Side-chain replacements in a nanobody against RsfS

The target is the ribosomal silencing factor RsfS from Planctomycetota. The site considered here is the face of a beta sheet, together with neighboring loops and helical residues.

Target sequence: MKTTGSSTISSSTSTSAASSRSLQHACLCARACDNLRGENTIVLDLTGITPLFDYFVITTGNSRRQMHAIAEECDRVLAQQNSRRMGVEGYDESNWIVEDYGDVVLHVFTGETRELYDLENLWADAPQVDWQDQLEKSGAAPPDSPPGDEPSTD

Starting nanobody (VHH) sequence: QVQLQESGGGLVQPGSSLRLSCAASGFNFRTRNMHWVRQAPGKGPEWVSSISAFSGKTNYATSVKGRFSISRDNPSKTLYLQMNSLRPEDSAVYYCAASSPFKDIEDIDAFDYRGQGTQVTVSS

The predicted pose of the binder on its target:
């Protein structure tokens, strides 16, 4: 999984920047899902529960074309943040598409498969992130915020 | 390209323990469900255990529950099977396998990749 805290023991700057970056990436991914009309988009915070993943972004699509568009837009947005996709599962079948970025994992379900696999209940102890609020706060952050935590201001 | 390489098998006495390992490469290990399957001579393959990619849930065949323990280490792309209290009927070639997270974890026919296997023999 991510090394024990994403490359293990980091300096305070690296550890803090990595946590903030991962949260920002998850929220940007969620916004991309919502912009393409993904339904019930949520972000689960796994950082306090497992070292394997930091965040899951979960959304629901209604067609293969929409689910592909969501996955491709999330990939485009995260690539602009220098987050490389490590793997993709389920793209052709489009019942459950997974895009793995290491710290962030995007899950695009049909409504039926979302209910069937119910990752939200499996990870019921994971807090949900208010991704809209997080993006608003980071966009309104003072100028002295850490570099790279204000995506898309350019 | 895809490789699954099992190791750790051997000849042991009943009641002994063994730990099997499976080194994986050529696919995204951390997003795959991982499984152990065994096949005794002249018999069909038998599902033994699985561990889910995203939940980490483990499942076991009734014949091994309580004696075997499956685990995974995603950074090293390695799957493990700790086998305790081994019995002669556990003798088989053990294979690790991977499947899409979308497939039933007990369905051997849904597994995408399978290794060469490692022999476990329990006798005396």
């Amino acid at each position: 999984m991510k090394t024990t805290g994403s490359s293990t023991i980091s300096s305070s700057t690296s550890t803090s920047a990595a946590s903030s970056r991962s949260l920002q990436h998850a929220c940007l991914c969620a916004r991309a899902c919502d912009n393409l009309r993904g339904e019930n988009t949520i972000v689960l915070d796994l950082t306090g529960i497992t070292p394997l993943f930091d965040y899951f972004v979960i959304t629901t699509g209604n067609s293969r074309r929409q689910m592909h568009a969501i996955a491709e837009e999330c990939d485009r947005v995260l690539a602009q943040q220098n987050s490389r996709r490590m793997g993709v599962e389920g793209y052709d079948e489009s019942n459950w598409i997974v895009e793995d970025y290491g710290d962030v994992v995007l899950h695009v379900f049909t409504g039926e498969t979302r209910e069937l696999y119910d990752l939200e209940n499996l990870w019921a102890d994971a807090p949900q992130v208010d991704w809209q609020d997080q993006l608003e706060k980071s966009g309104a952050a003072p100028p002295d915020s850490p570099p790279g935590d204000e995506p898309s201001t350019d | 390209q895809v490789q699954l390489q099992e190791s750790g098998g051997g000849l042991v006495q009943p009641g002994s323990s063994l730990r099997l390992s499976c080194a994986a490469s050529g696919f995204n290990f951390r997003t795959r469900n991982m499984h152990w399957v065994r096949q005794a001579p002249g018999k069909g393959p038998e599902w033994v255990s699985s561990i889910s990619a995203f939940s980490g849930k483990t499942n076991y065949a009734t014949s091994v529950k309580g004696r075997f323990s499956i685990s995974r280490d995603n950074p090293s792309k390695t799957l493990y099977l700790q086998m305790n209290s081994l019995r002669p009927e556990d003798s088989a070639v053990y294979y690790c396998a991977a499947s899409s997270p979308f497939k039933d974890i007990e369905d051997i026919d849904a597994f995408d990749y399978r290794g060469q296997g490692t022999q476990v023999t329990v006798s005396s």

Every structure and outcome here is a prediction, with no binding measurement behind it. Numbering runs sequentially along each chain and follows no antibody scheme. Each round is compared with the baseline, the best design so far.

Problem. Binder Arg32, in the CDR1 loop, rests against target Glu89 and forms a salt bridge with it. What does p.Arg32Asn do?

Solution. Predicted affinity is about the same, and the baseline stays. Asn32 hydrogen-bonds to target Glu89, as binder Ser100 now does, while binder Phe102 trades contact with target Glu89 for Glu93. The new hydrogen bonds may offset the lost salt bridge.

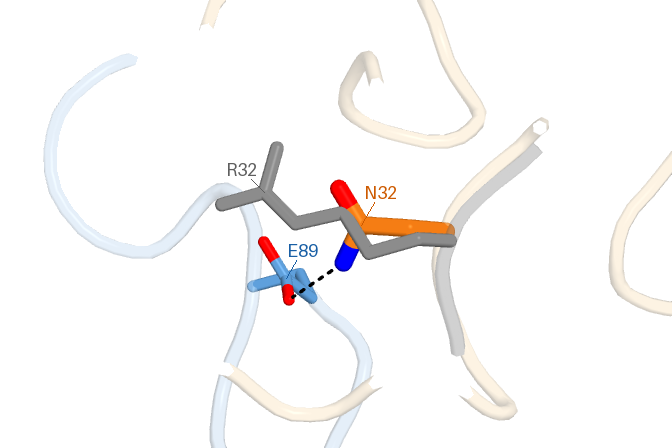
The p.Arg32Asn replacement beside target Glu89, with the old side chain gray, the new one orange and the target blue. Throughout, dashed lines are the polar contacts of just the one model drawn; the text counts only contacts that most of the models share.

Problem. Binder Arg30 forms a salt bridge with target Asp100, touches Phe53 and hydrogen-bonds to the backbone of Leu52 and Gly102. In CDR2, binder Phe54 nestles among target Phe53, Phe56, Trp96, Val98 and His107, while binder Lys57 has no lasting contact. How do p.Arg30Asn, p.Phe54Met and p.Lys57Phe fare together?

Solution. Predicted affinity falls sharply, and no reliable binding arrangement emerges. Losing both the salt bridge and the aromatic packing is a plausible cause, though the effects cannot be separated.

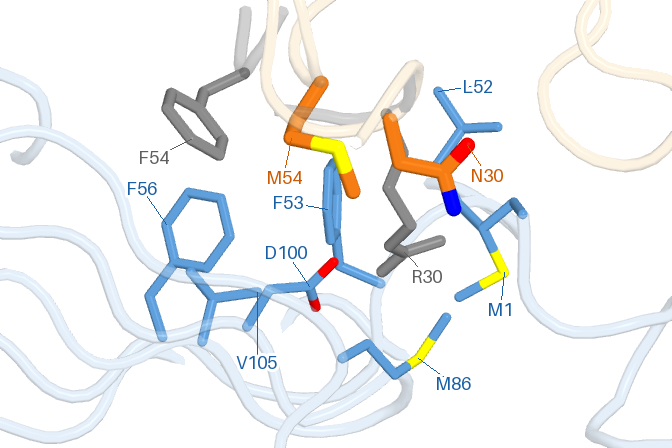
Replacements p.Phe54Met and p.Arg30Asn, overlaid on the baseline pose near target Phe53, Phe56 and Asp100.

Problem. Binder Thr31, in CDR1, hydrogen-bonds to target Glu89 and lies against Asp100. What follows from p.Thr31Ser?

Solution. The replacement is computed to be unfavorable, and the binder's placement becomes uncertain. Serine keeps the hydroxyl but lacks the methyl group, which may fill space or orient the hydrogen bond.

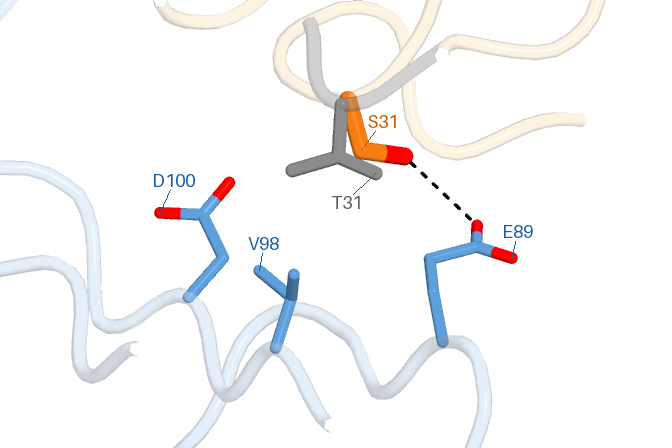
The p.Thr31Ser replacement with target Glu89, Val98 and Asp100.

Problem. Binder Arg32 pairs its positive charge with target Glu89. What happens with p.Arg32Lys?

Solution. Predicted affinity rises, and this variant becomes the baseline. Lys32 keeps the salt bridge and packing, and binder Thr31 now also presses against target Glu89. Lysine's smaller tip may let its neighbor settle in while preserving a charge that asparagine lacks.

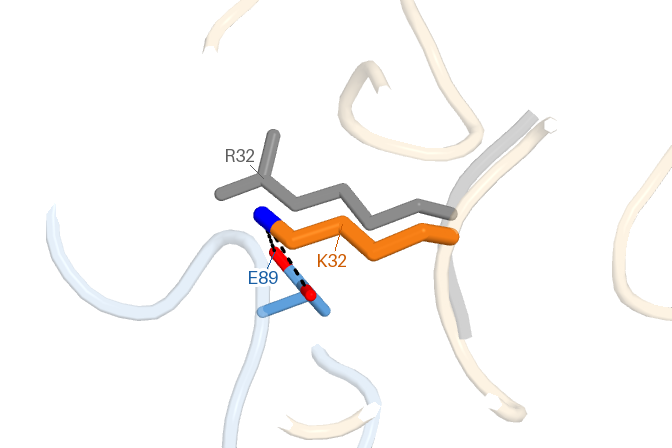
The p.Arg32Lys replacement beside target Glu89.

Problem. Binder Pro101, in CDR3, sits against target Glu89 and Trp96. How does p.Pro101Met compare?

Solution. Predicted affinity is lower. Methionine additionally reaches target Val98, but packing is lost between binder Thr31 and target Asp100, and between binder Lys32 and target Glu89. The added contact seems to come at the expense of CDR1's fit.

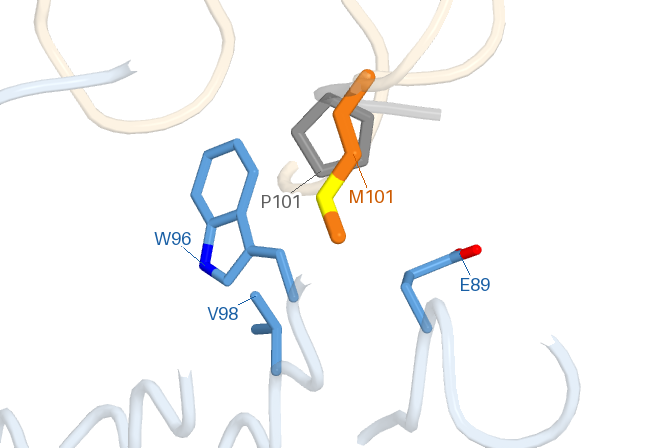
The p.Pro101Met replacement with target Glu89, Trp96 and Val98.

Problem. Binder Thr31 now touches both target Glu89 and Asp100, retaining its hydrogen bond. What would you expect of p.Thr31Tyr?

Solution. Predicted affinity decreases greatly, with no dependable model of the complex. The ring is probably too large here and carries its hydroxyl too far out to replace threonine's.

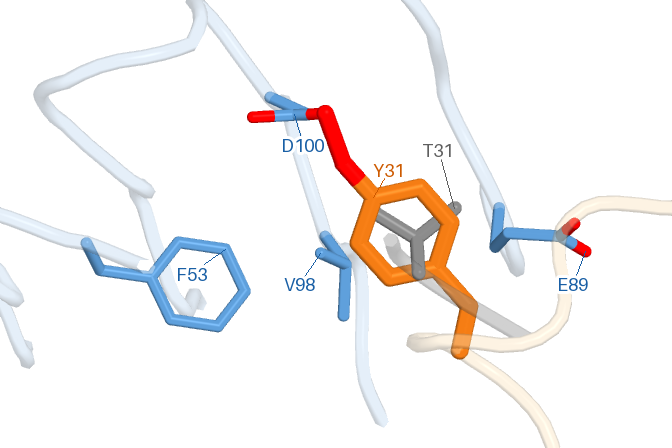
The p.Thr31Tyr replacement among target Phe53, Glu89, Val98 and Asp100.

Problem. Return to binder Pro101, against target Glu89 and Trp96. What does p.Pro101Ile do?

Solution. It is expected to reduce affinity, and its contacts cannot be assigned with confidence. Like methionine, isoleucine is hydrophobic, which suggests that proline contributes something more, perhaps compactness or backbone restraint.

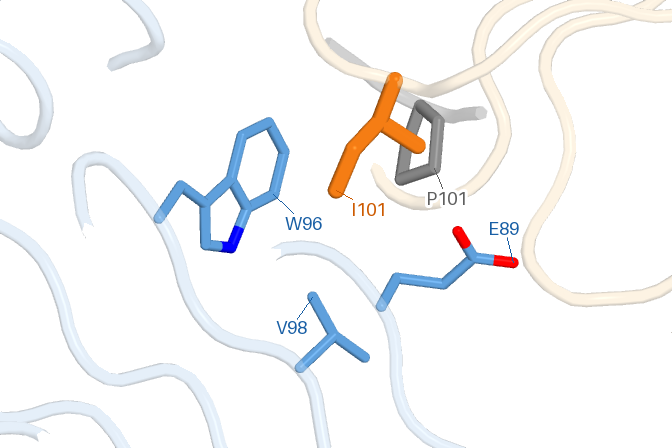
The p.Pro101Ile replacement with target Glu89, Trp96 and Val98.

Problem. Binder Ser55, in CDR2, touches Leu122 on a target helix. Which way does p.Ser55Trp move the prediction?

Solution. Predicted affinity falls. Tryptophan keeps the contact with target Leu122 and adds Trp96, Tyr117 and Leu119, so the contacts do not explain the result. Touching more of the target need not improve a design.

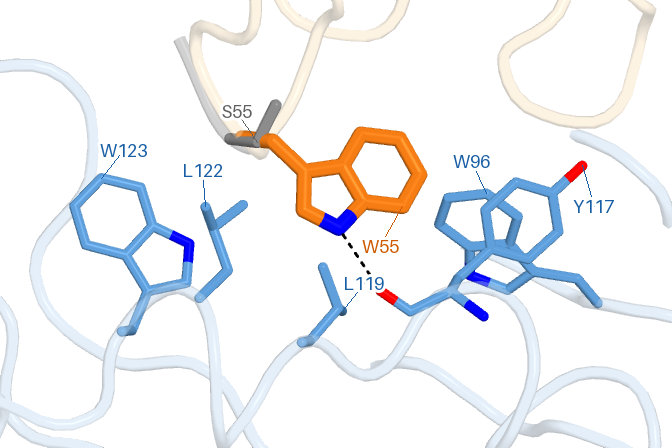
The p.Ser55Trp replacement among target Trp96, Tyr117, Leu119, Leu122 and Trp123.

Problem. Binder Asn28, in CDR1, touches target Gly87 and hydrogen-bonds to Asp100. Binder Phe54 occupies its largely aromatic patch, now including target Val105, and binder Lys57 has no steady partner. What comes of p.Asn28Asp, p.Phe54Asn and p.Lys57Val?

Solution. The combination is computed to be strongly unfavorable and yields no trustworthy pose. Aspartate may repel target Asp100, and asparagine probably leaves the patch unfilled, but no replacement is tested alone.

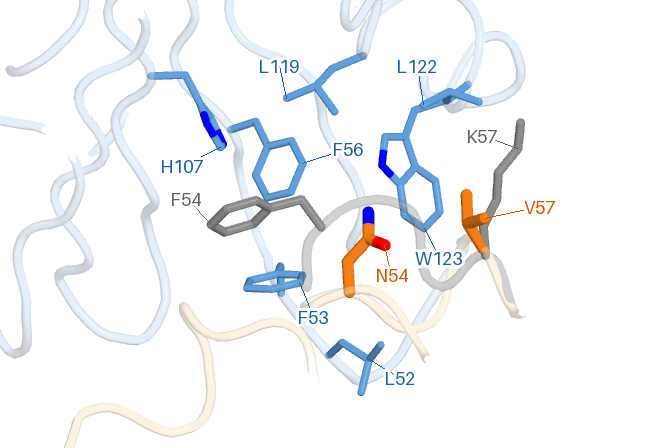
Replacements p.Phe54Asn and p.Lys57Val, overlaid on the baseline pose near target Phe53, Phe56, His107 and Trp123.

Problem. Binder Arg30 pairs with target Asp100, binder Thr31 bonds to target Glu89, and binder Ser55 touches target Leu122. How do p.Arg30Leu, p.Thr31Asn and p.Ser55Trp fare?

Solution. Predicted affinity is much lower, and the binding geometry is unresolved. Trp55 alone does less harm, so the CDR1 replacements probably add to the loss by disturbing polar contacts.

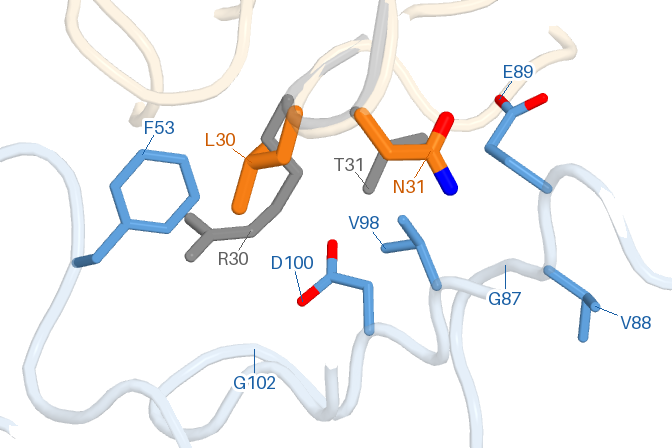
Replacements p.Arg30Leu and p.Thr31Asn, overlaid on the baseline pose near target Phe53, Glu89 and Asp100.

Problem. Binder Asn28 and Thr31 hydrogen-bond to target Asp100 and Glu89, respectively, and binder Phe54 fills the aromatic patch. What about p.Asn28Gly, p.Thr31Val and p.Phe54Asn?

Solution. Together they are expected to reduce affinity greatly, and no convincing complex results. Glycine and valine lack hydrogen-bonding side chains and asparagine lacks the ring, so any of the three could contribute.

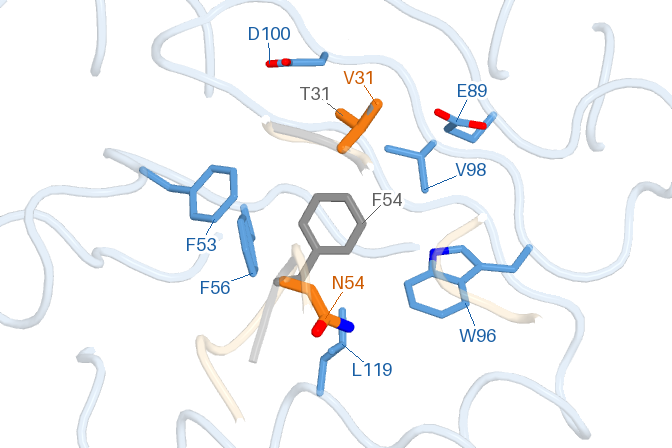
Replacements p.Phe54Asn and p.Thr31Val, overlaid on the baseline pose near target Phe56, Glu89, Trp96 and Asp100.

Problem. Binder Ser100, in CDR3, hydrogen-bonds to target Glu89. What is the effect of p.Ser100Asp?

Solution. Predicted affinity decreases, leaving the pose in doubt. A likely reason is that a hydrogen-bond donor gives way to a negative charge beside the negative glutamate.

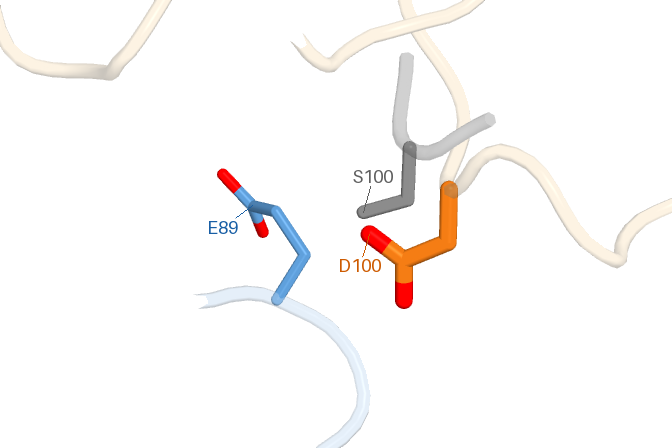
The p.Ser100Asp replacement beside target Glu89.

Problem. Binder Pro101 lies against target Glu89 and Trp96. Where does p.Pro101Glu lead?

Solution. Predicted affinity falls steeply, and the binder cannot be placed reliably. Repulsion from target Glu89 may add to the cost of losing proline.

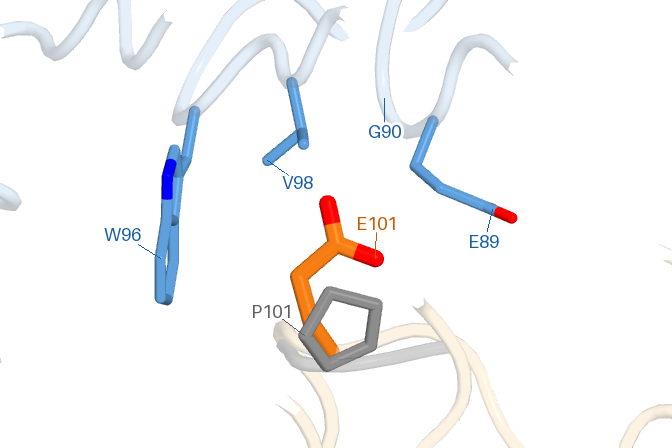
The p.Pro101Glu replacement with target Glu89, Gly90, Trp96 and Val98.

Problem. Binder Thr31 contacts two acidic target residues, Glu89 and Asp100. How does p.Thr31Arg fare?

Solution. It is computed to be highly unfavorable, with no well-defined pose. Complementary charge apparently cannot make up for poor fit. Taken with serine and tyrosine, this suggests a space suited to threonine's size and shape.

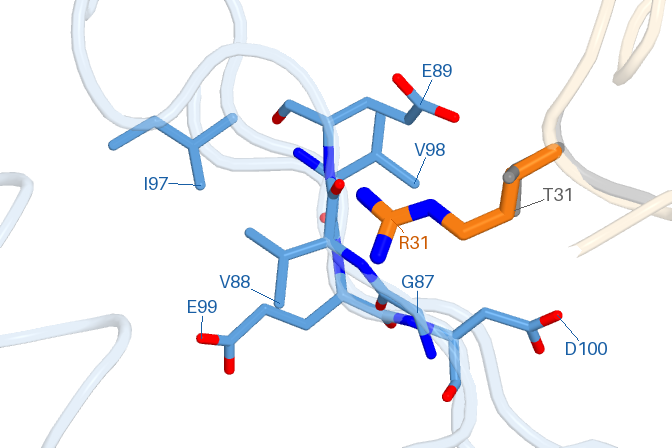
The p.Thr31Arg replacement, overlaid on the baseline pose near target Glu89, Val98 and Asp100.

Problem. Binder Arg30 engages target Asp100 and nearby backbone, binder Phe54 sits in the aromatic patch, and binder Pro101 meets target Glu89 and Trp96. What follows from p.Arg30Lys, p.Phe54His and p.Pro101Asn?

Solution. Predicted affinity is far lower, and the new contacts are uncertain. Keeping a charge and a ring does not suffice in this combination. Arginine's hydrogen bonding, phenylalanine's hydrophobicity and proline's shape could each be missed.

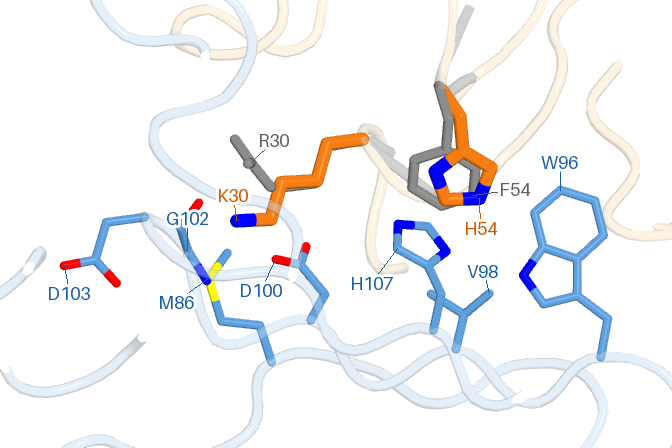
Replacements p.Phe54His and p.Arg30Lys, overlaid on the baseline pose near target Trp96, Asp100, Gly102 and His107.

Problem. Consider binder Pro101 again, touching target Glu89 and Trp96. What does p.Pro101Lys do?

Solution. Predicted affinity decreases sharply, without a credible pose. Both charges fare worse than the hydrophobic replacements, so repulsion alone cannot explain this position. Burying either charge near target Trp96 may compound the loss of proline.

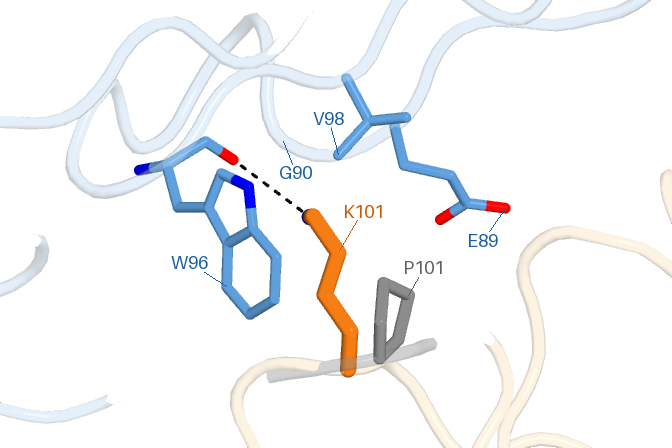
The p.Pro101Lys replacement with target Glu89, Gly90, Trp96 and Val98.

Problem. Binder Phe102, in CDR3, leans on target Glu89, Gly90 and Glu93. Binder Lys57 in CDR2 and Ile105 in CDR3 make no persistent target contact. What do p.Lys57Thr, p.Phe102Gly and p.Ile105Val do together?

Solution. Predicted affinity increases greatly, and all three enter the baseline. Binder Gly102 only grazes target Trp96 and Tyr117, binder Thr57 and Val105 have no steady partners, and binder Asp112 now lies near the like-charged target Glu89. These contacts do not explain the gain. Removing a bulky ring might let CDR3 settle more comfortably, but no single replacement can take the credit.

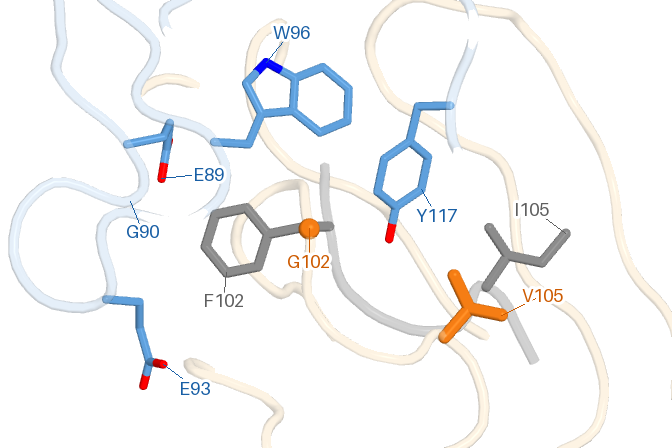
Replacements p.Phe102Gly and p.Ile105Val with target Glu89, Gly90, Glu93, Trp96 and Tyr117.

Problem. Binder Arg30 still pairs with target Asp100, touches Phe53 and bonds to the target backbone at Leu52 and Gly102. What happens with p.Arg30Ile?

Solution. Predicted affinity falls a long way. Isoleucine retains only the contact with target Phe53. Binder Thr31 no longer rests on target Asp100, binder Phe54 loses its backbone hydrogen bond to target Trp123, and binder Asp112 is no longer close to target Glu89. Arginine's polar network therefore seems to help position neighboring residues as well.

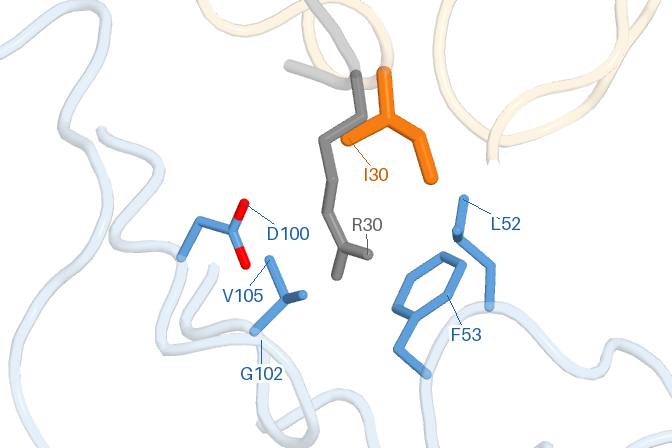
The p.Arg30Ile replacement among target Leu52, Phe53, Asp100, Gly102 and Val105.

The best design overall comes from round 17 and carries p.Arg32Lys, p.Lys57Thr, p.Phe102Gly and p.Ile105Val. Its predicted affinity is far higher than that of the start, and its interface is modelled with moderate confidence.

Final sequence: QVQLQESGGGLVQPGSSLRLSCAASGFNFRTKNMHWVRQAPGKGPEWVSSISAFSGTTNYATSVKGRFSISRDNPSKTLYLQMNSLRPEDSAVYYCAASSPGKDVEDIDAFDYRGQGTQVTVSS

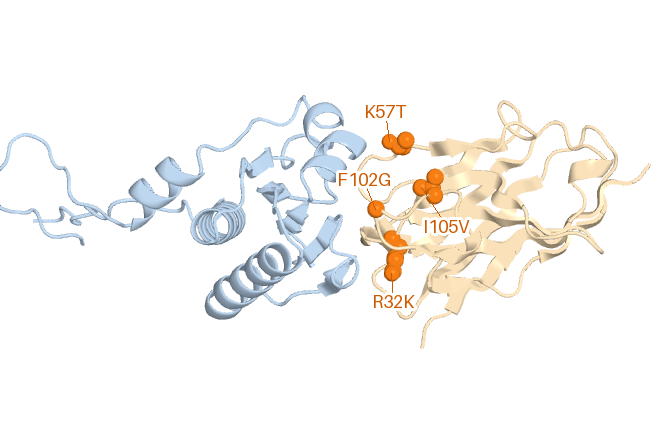
The whole final complex, with the target pale blue, the binder pale orange and the side chains that differ from the start as orange spheres.

What, then, does this target want from a binder? At the acidic target residues Asp100 and Glu89, the predictions favor hydrogen-bond donors and positive charges that fit closely. Binder Asn28 and Arg30 serve the first, with arginine also holding the target backbone. Binder Thr31, Lys32 and Ser100 serve the second.

On the hydrophobic part of the sheet, the predictions favor compact proline at binder position 101 and phenylalanine at 54, although the latter is only ever replaced alongside other residues. They prefer serine to tryptophan at binder position 55, and favor glycine at 102 as a set with Thr57 and Val105. They argue against a hydrophobic residue at binder position 30, a bulkier or smaller one at 31, an acid at 100, and either charge or a larger hydrophobic side chain at 101.